A nanobody against an ABM domain-containing protein

The surface this nanobody covers consists of a helix, the loop that follows it and parts of nearby strands. It belongs to an ABM domain-containing protein from unclassified Acidobacteriota. All structures and outcomes here are computed, and none has been confirmed by experiment.

Target sequence: MFVRKVTTLLKPNSISKFSRLMEQEVIPMLRKQDGFQDELTFFDPSEDGVTGISLWDKASNAEIYSRETYPAVLEKLAVLIEGTPKVDTYETLNSTFHKSATTLAAVA

Starting binder: QVQLVESGGGLVQPRGSLRLSCAASGFKDYIYMVSWYRQAPGKEREMVSTIFFGKGTKNYSDSVKGRFTISRDNAKNTVYLHMNSLKPEDTAVYYCNAFAASGTPWGQGTQVTVSS

Backbone model:
Amino acid sequence: MFVRKVTTLLKPNSISKFSRLMEQEVIPMLRKQDGFQDELTFFDPSEDGVTGISLWDKASNAEIYSRETYPAVLEKLAVLIEGTPKVDTYETLNSTFHKSATTLAAVA
Amino acid sequence: QVQLVESGGGLVQPRGSLRLSCAASGFKDYIYMVSWYRQAPGKEREMVSTIFFGKGTKNYSDSVKGRFTISRDNAKNTVYLHMNSLKPEDTAVYYCNAFAASGTPWGQGTQVTVSS
């Protein structure tokens, strides 16, 4: 699996708005992408920032998303974002993320 | 890989105007947005304005709203910051920063000095 992590600051009092926008608009766009597996979005309550982690079957599908679809995703979030986001990418070593009970038993 | 070069800084009198340019090169990379930041002596670097490369959405900090305008010339791959009604408080080094597919490069900075 390939991991795409985006970290960004948000405008004050934007966590609930960000969560709704992710759920109602962005996650449906992600589910349509070839190779998309899962999305985790989280925040530290003591900070004005969020982190989104998307999981992909392979790097090439994440790259296609990053080039062809992510610009539209970013523009939808523009009203909530403060500053310049940061993208980091990783190869996965181990994961139990979003697997069926049978699949989880097979991973080990 | 995207490289950014700022230009247009200088010395200007209060209520004057300047236009900063941020020219992007190394065009194999996709740029999502460009931001202008500034850093005055003894202060933290702060965001000034952002333009998103999709629909051209523009954001401004409260301190510059109504006085500064960000714009993009797609043909020249250049982002401008039009600064009007300049104040001594606008004195800083101005940096452009891109959020691109391959990273978040910074320019070298250009000095803006608003004399009293």

Numbering is sequential along each chain and follows no antibody scheme. At the start, binder Y32 in CDR1 lies against target helix residues S66, Y70, P71 and L74, while CDR2 gathers around target E75. Binder Y37 and N97 hydrogen bond to target loop residue T84, and binder F99 in CDR3 spans helix and loop. Each variant is built from and compared with the reference, the best design so far.

Introduce M33V, T57Y and F99Y, and what you get is a decline in predicted binding. V33 trades target P85 for T84, and Y99 gains hydrogen bonds to target R4 and S66 but leaves T84 and P85. Y57 gives up its bonds to target E75 to lie against A78 and V79. Binder Y32 also loses its bonds to target S66, so the cost has several possible sources.

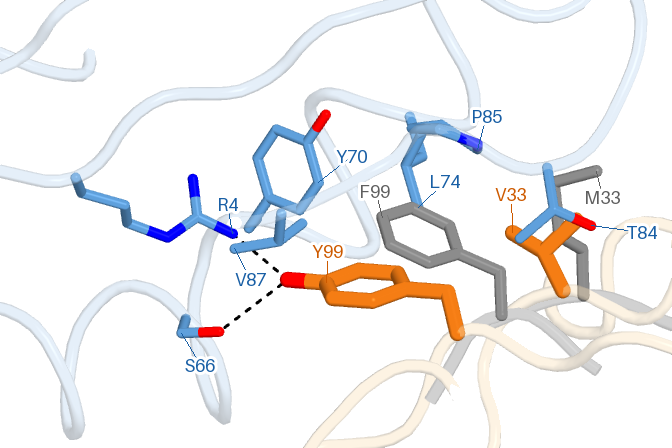
F99Y and M33V, with old side chains gray, new ones orange, and target residues including R4, S66, T84 and P85 blue. Each close-up shows one of several predicted models, with close polar atoms joined by dashes; the text follows the consensus of the predictions, so the two can differ.

G54L likely makes the nanobody a much tighter binder. Glycine in this CDR2 position offers only a backbone hydrogen bond to target E75, whereas leucine rests against P71, A72 and E75. The gain plausibly comes from covering helix surface that glycine leaves exposed. G54L is carried forward.

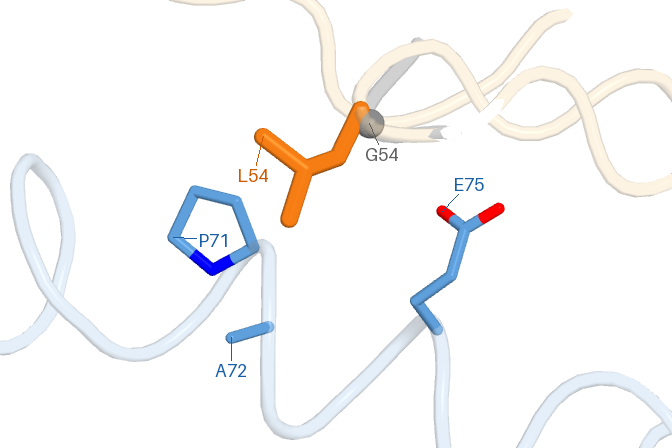
G54L beside target P71, A72 and E75.

With Y32F and F52Y, predicted affinity sinks below the reference. Lacking the hydroxyl, F32 loses the hydrogen bonds to target S66, and contact with Y70 goes too. Y52 keeps target L74 and A78 and adds E75. The losses at binder position 32 are the likelier cause, though the replacements are not separated.

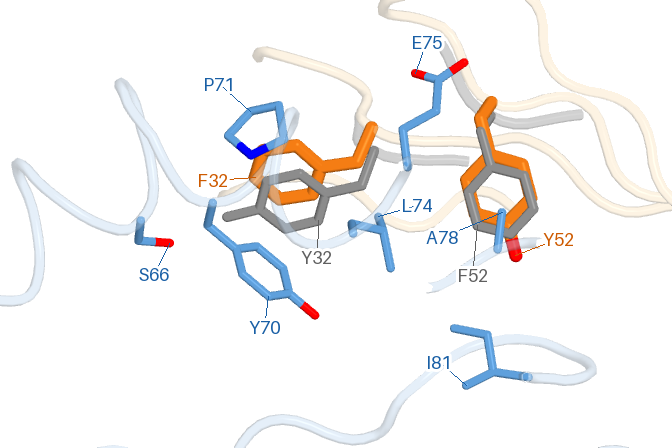
Y32F and F52Y with target S66, Y70, L74, E75 and A78.

Judged against the reference, the Y32K variant's modelled hold is far looser. Tyrosine supplies a ring for target Y70, P71 and L74 and a hydroxyl for S66, which a flexible, charged lysine would struggle to imitate. The variant cannot be placed reliably, so its contacts are unknown.

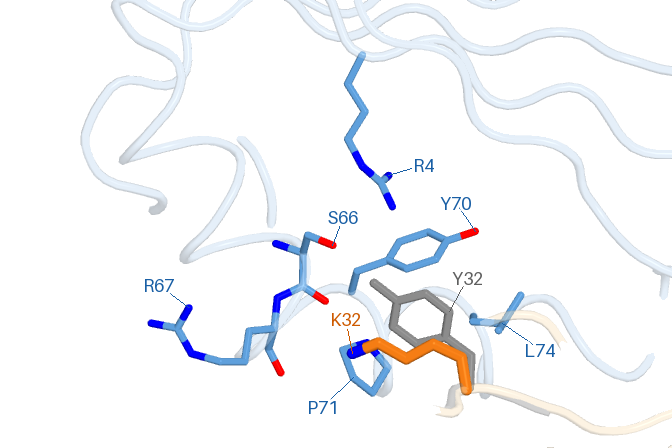
Y32K laid onto the earlier design's pose, near target S66, Y70, P71 and L74.

What G56E and T57K do to predicted binding is weaken it greatly. Binder positions 55, 56 and 57 all lose hydrogen bonds to target E75. E56 finds no lasting partner, and K57 only grazes target E75, A78 and V79. A nearby positive charge apparently cannot make up for the lost bonds.

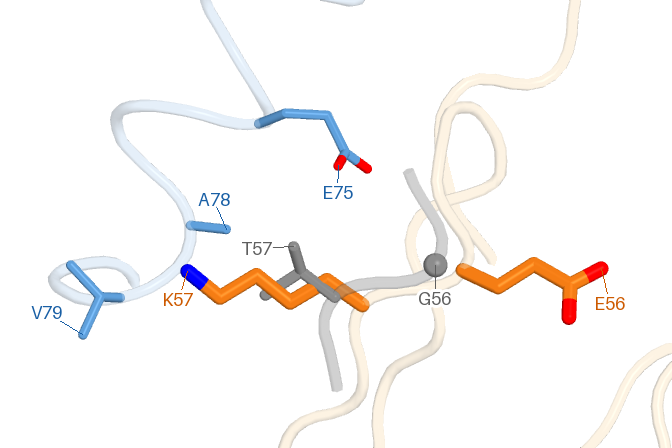
G56E and T57K near target E75, A78 and V79.

The computed outcome of S35W and F52M is a large loss of engagement. Binder S35 hardly reaches target T84, while tryptophan presses on G83, T84 and P85. M52 keeps the phenylalanine's partners, but binder M33 leaves target P85 and binder T57 leaves target A78. Added bulk may be unseating the neighbours, or the lost ring may matter.

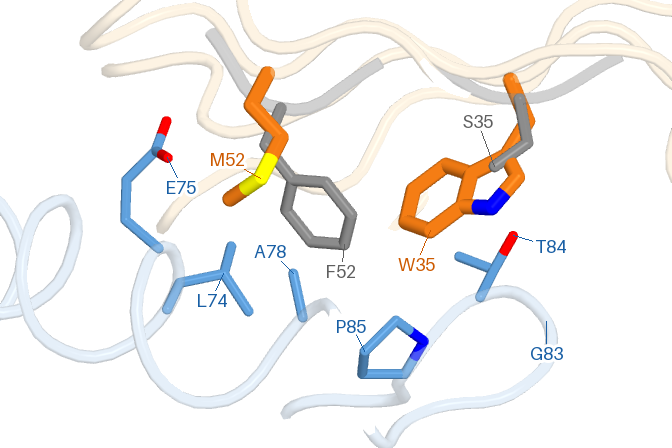
S35W and F52M with target L74, A78, G83, T84 and P85.

Introduce A98H and A101R into CDR3, and predicted binding falls steeply. Like the alanines, both larger residues make little contact. Binder S102 gains a backbone bond to target V87, but binder N97 loses its hold on target T84, suggesting an unhelpful rearrangement of the loop.

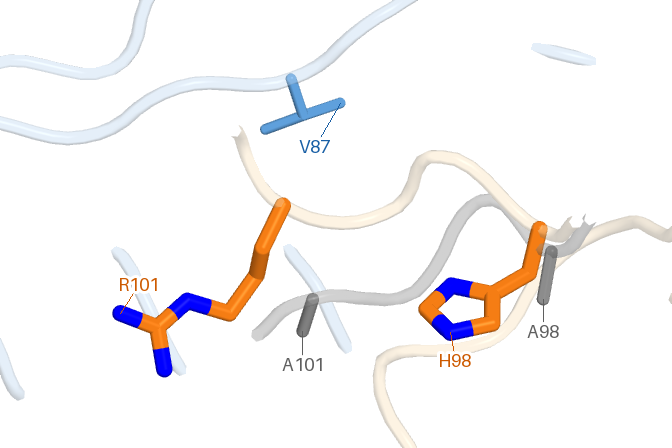
A98H and A101R with target V87, the old binder laid onto the new pose.

T57I and A101P together are expected to give a tighter binder. I57 gives up threonine's hydrogen bonds to target E75 and sits against E75 and A78, while P101, like alanine, only brushes target S66. Nonpolar packing on the helix or a stiffer CDR3 could explain the gain. Both replacements join the reference.

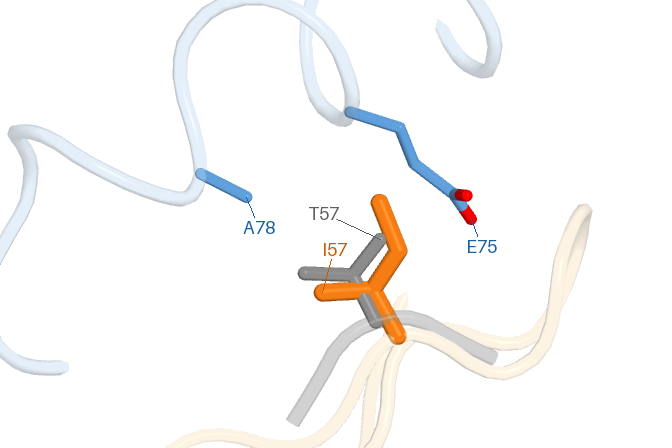
T57I beside target E75 and A78.

The Y32D variant's predicted affinity drops far below the reference. Aspartate keeps only target P71, losing S66, Y70 and L74. It seems too short to span the site, and its charge is poorly suited to a largely nonpolar patch.

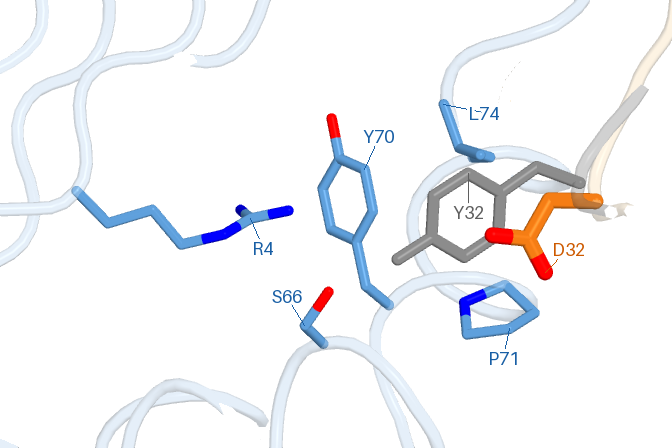
Y32D with target S66, Y70, P71 and L74.

With Y30S, V34M and G103S, the modelled hold is firmer than the reference's. S30 gives up tyrosine's contact with target P71, and binder positions 34 and 103 have no consistent target contact before or after. The contacts do not explain the gain. All three replacements are carried forward.

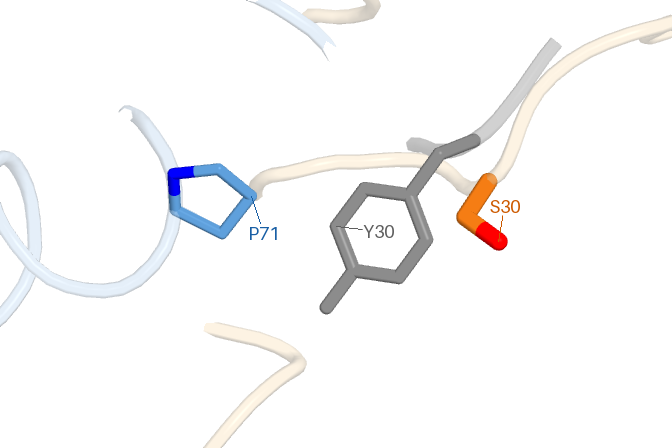
Y30S near target P71.

What Y32H does to computed binding is weaken it sharply. Histidine touches only target P71, and binder Y37 loses a hydrogen bond to target T84. Although aromatic and polar, the smaller ring apparently cannot bridge target S66, Y70 and L74 as tyrosine does.

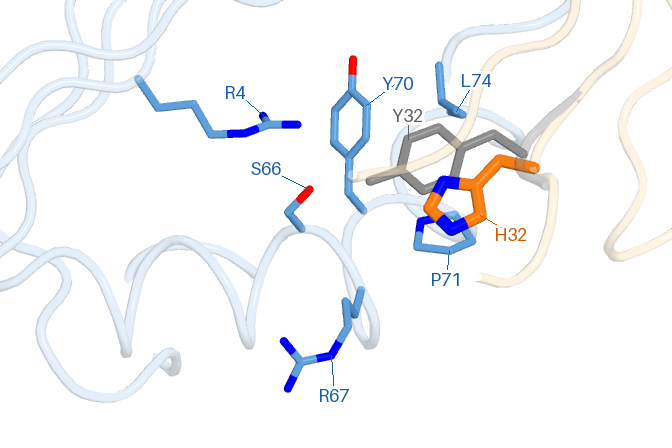
Y32H with target S66, Y70, P71 and L74.

The predicted outcome of L54N, K55G and P101S is a large loss. N54 hydrogen bonds to target E75 and keeps P71, but lacks leucine's contact with A72. G55 loses lysine's packing and backbone bond at target E75, while S101 stays peripheral. CDR2 probably fits the helix less closely, though no single replacement can be blamed.

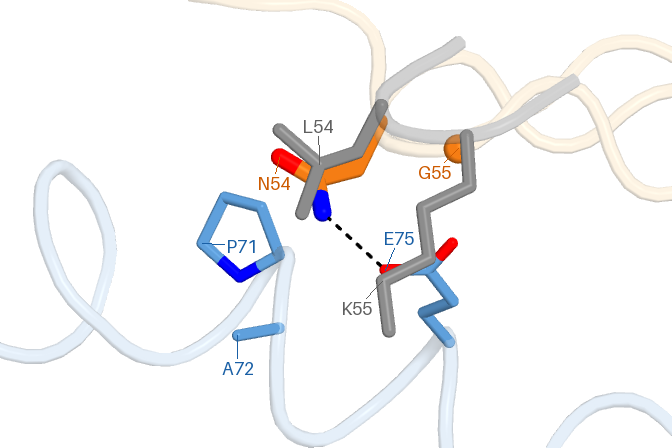
L54N and K55G beside target P71, A72 and E75.

Introduce M33N, and the result is a decline in predicted binding. Methionine lies against target T84 and P85, whereas asparagine merely skims L74. A long, nonpolar side chain seems better able to reach the target loop.

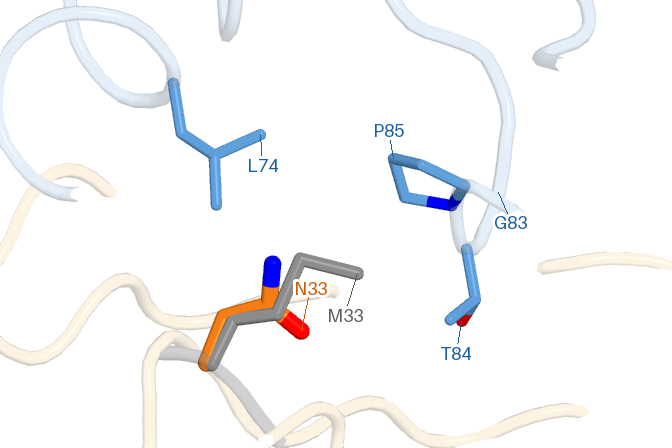
M33N with target L74, G83, T84 and P85.

Y32H, L54Y and N59K are predicted to make a much looser binder. Y54 covers the same target residues as leucine, and K59 adds a hydrogen bond to the backbone of target I81. H32 again retains only target P71. Since Y32H alone causes a large loss, it could account for this one.

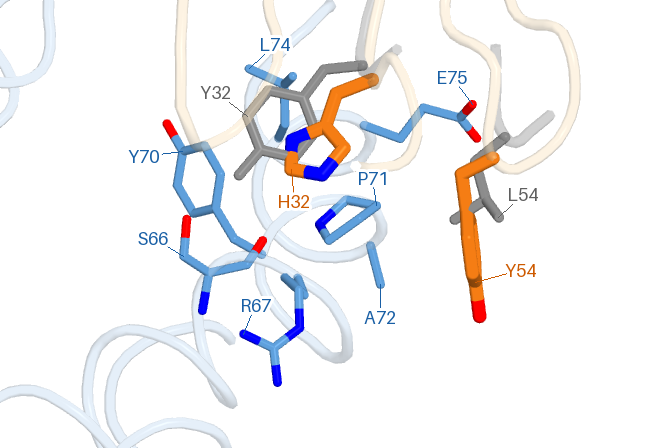
Y32H and L54Y with target S66, Y70, P71, A72 and E75.

With D29S and F99L, computed affinity falls below the reference. S29 loses only a marginal contact with target R67. L99 keeps target P85 and V87 but loses Y70, L74 and T84, which suggests that phenylalanine's broad ring helps join helix to loop.

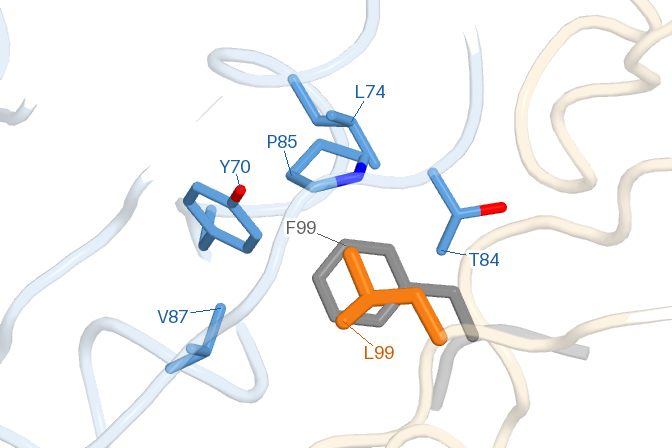
F99L with target Y70, L74, T84, P85 and V87.

The variant carrying Y32W, F53L and L54I has a far looser modelled hold than the reference. Tryptophan preserves tyrosine's packing but not its hydrogen bonds to target S66. L53 loses a backbone bond to target E75, and I54 misses target A72. Each replacement looks conservative, yet each removes a contact that may matter.

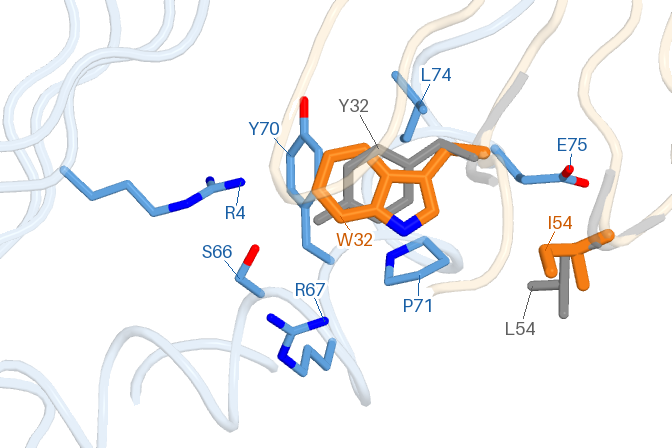
Y32W and L54I with target S66, Y70, P71, L74 and E75.

What G56I does to predicted binding is leave it about as it is. Glycine and isoleucine alike scarcely reach target E75, so the added side chain seems to have nothing to cover. The reference keeps glycine.

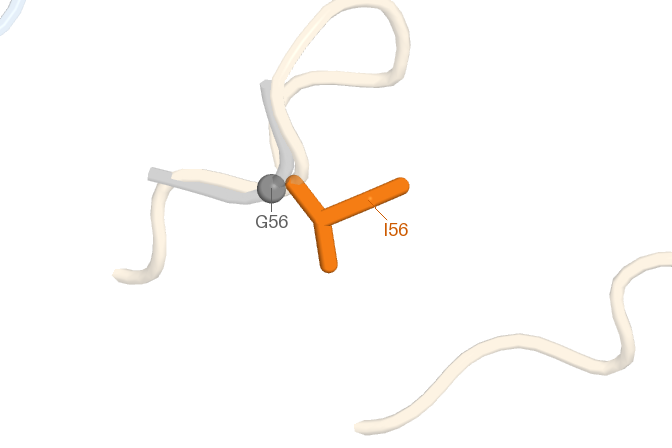
G56I, with no target residue close enough to be drawn.

The computed outcome of Y32T is a large loss of engagement. Threonine retains target P71 but not S66, Y70 or L74, presumably for lack of reach. New hydrogen bonds from binder N59 and Y60 to target K11 do not compensate.

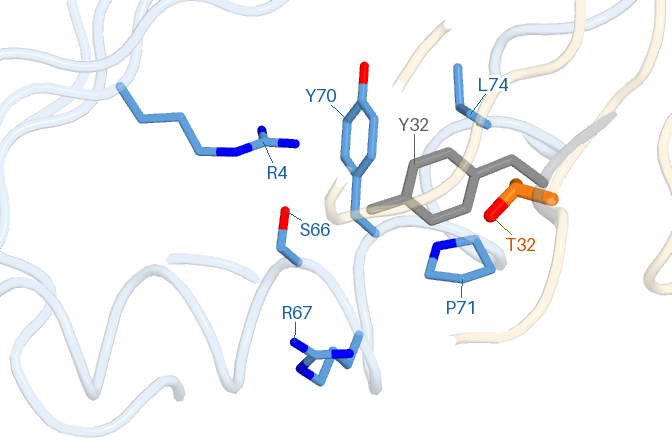
Y32T with target S66, Y70, P71 and L74.

The best design carries Y30S, V34M, G54L, T57I, A101P and G103S. It is predicted to bind far better than the starting nanobody, and its interface is modelled with confidence.

Final binder: QVQLVESGGGLVQPRGSLRLSCAASGFKDSIYMMSWYRQAPGKEREMVSTIFFLKGIKNYSDSVKGRFTISRDNAKNTVYLHMNSLKPEDTAVYYCNAFAPSSTPWGQGTQVTVSS

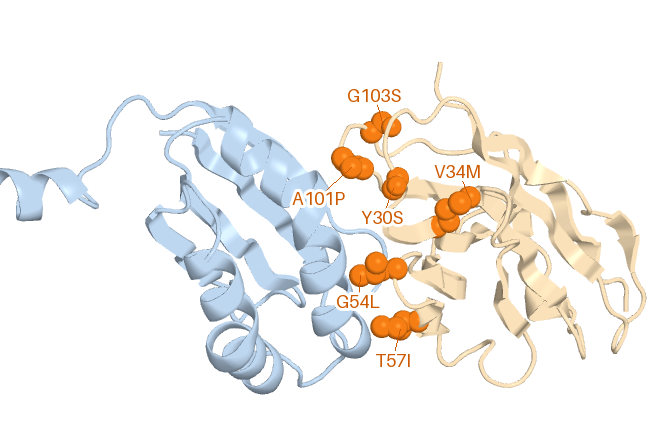
The final complex, with the target pale blue, the binder pale orange and side chains that differ from the start as orange spheres.

Against this target, the predictions favor tyrosine at binder position 32, with its ring on target Y70, P71 and L74 and its hydroxyl bonded to S66. Every variant that replaces it fares worse. They also favor leucine at binder position 54 to cover target P71, A72 and E75, and methionine at 33 to reach target T84 and P85. Isoleucine at binder position 57 and phenylalanines at 52 and 99 supply further nonpolar packing, although their support comes only from combined replacements.

The favored design also keeps the CDR2 backbone bonded to target E75, and binder Y37 and N97 bonded to target T84. The predictions argue against short or charged residues at binder position 32 and a small polar one at 33. More tentatively, they discourage charges at binder positions 56 and 57 and bulky side chains at 35, 98 and 101.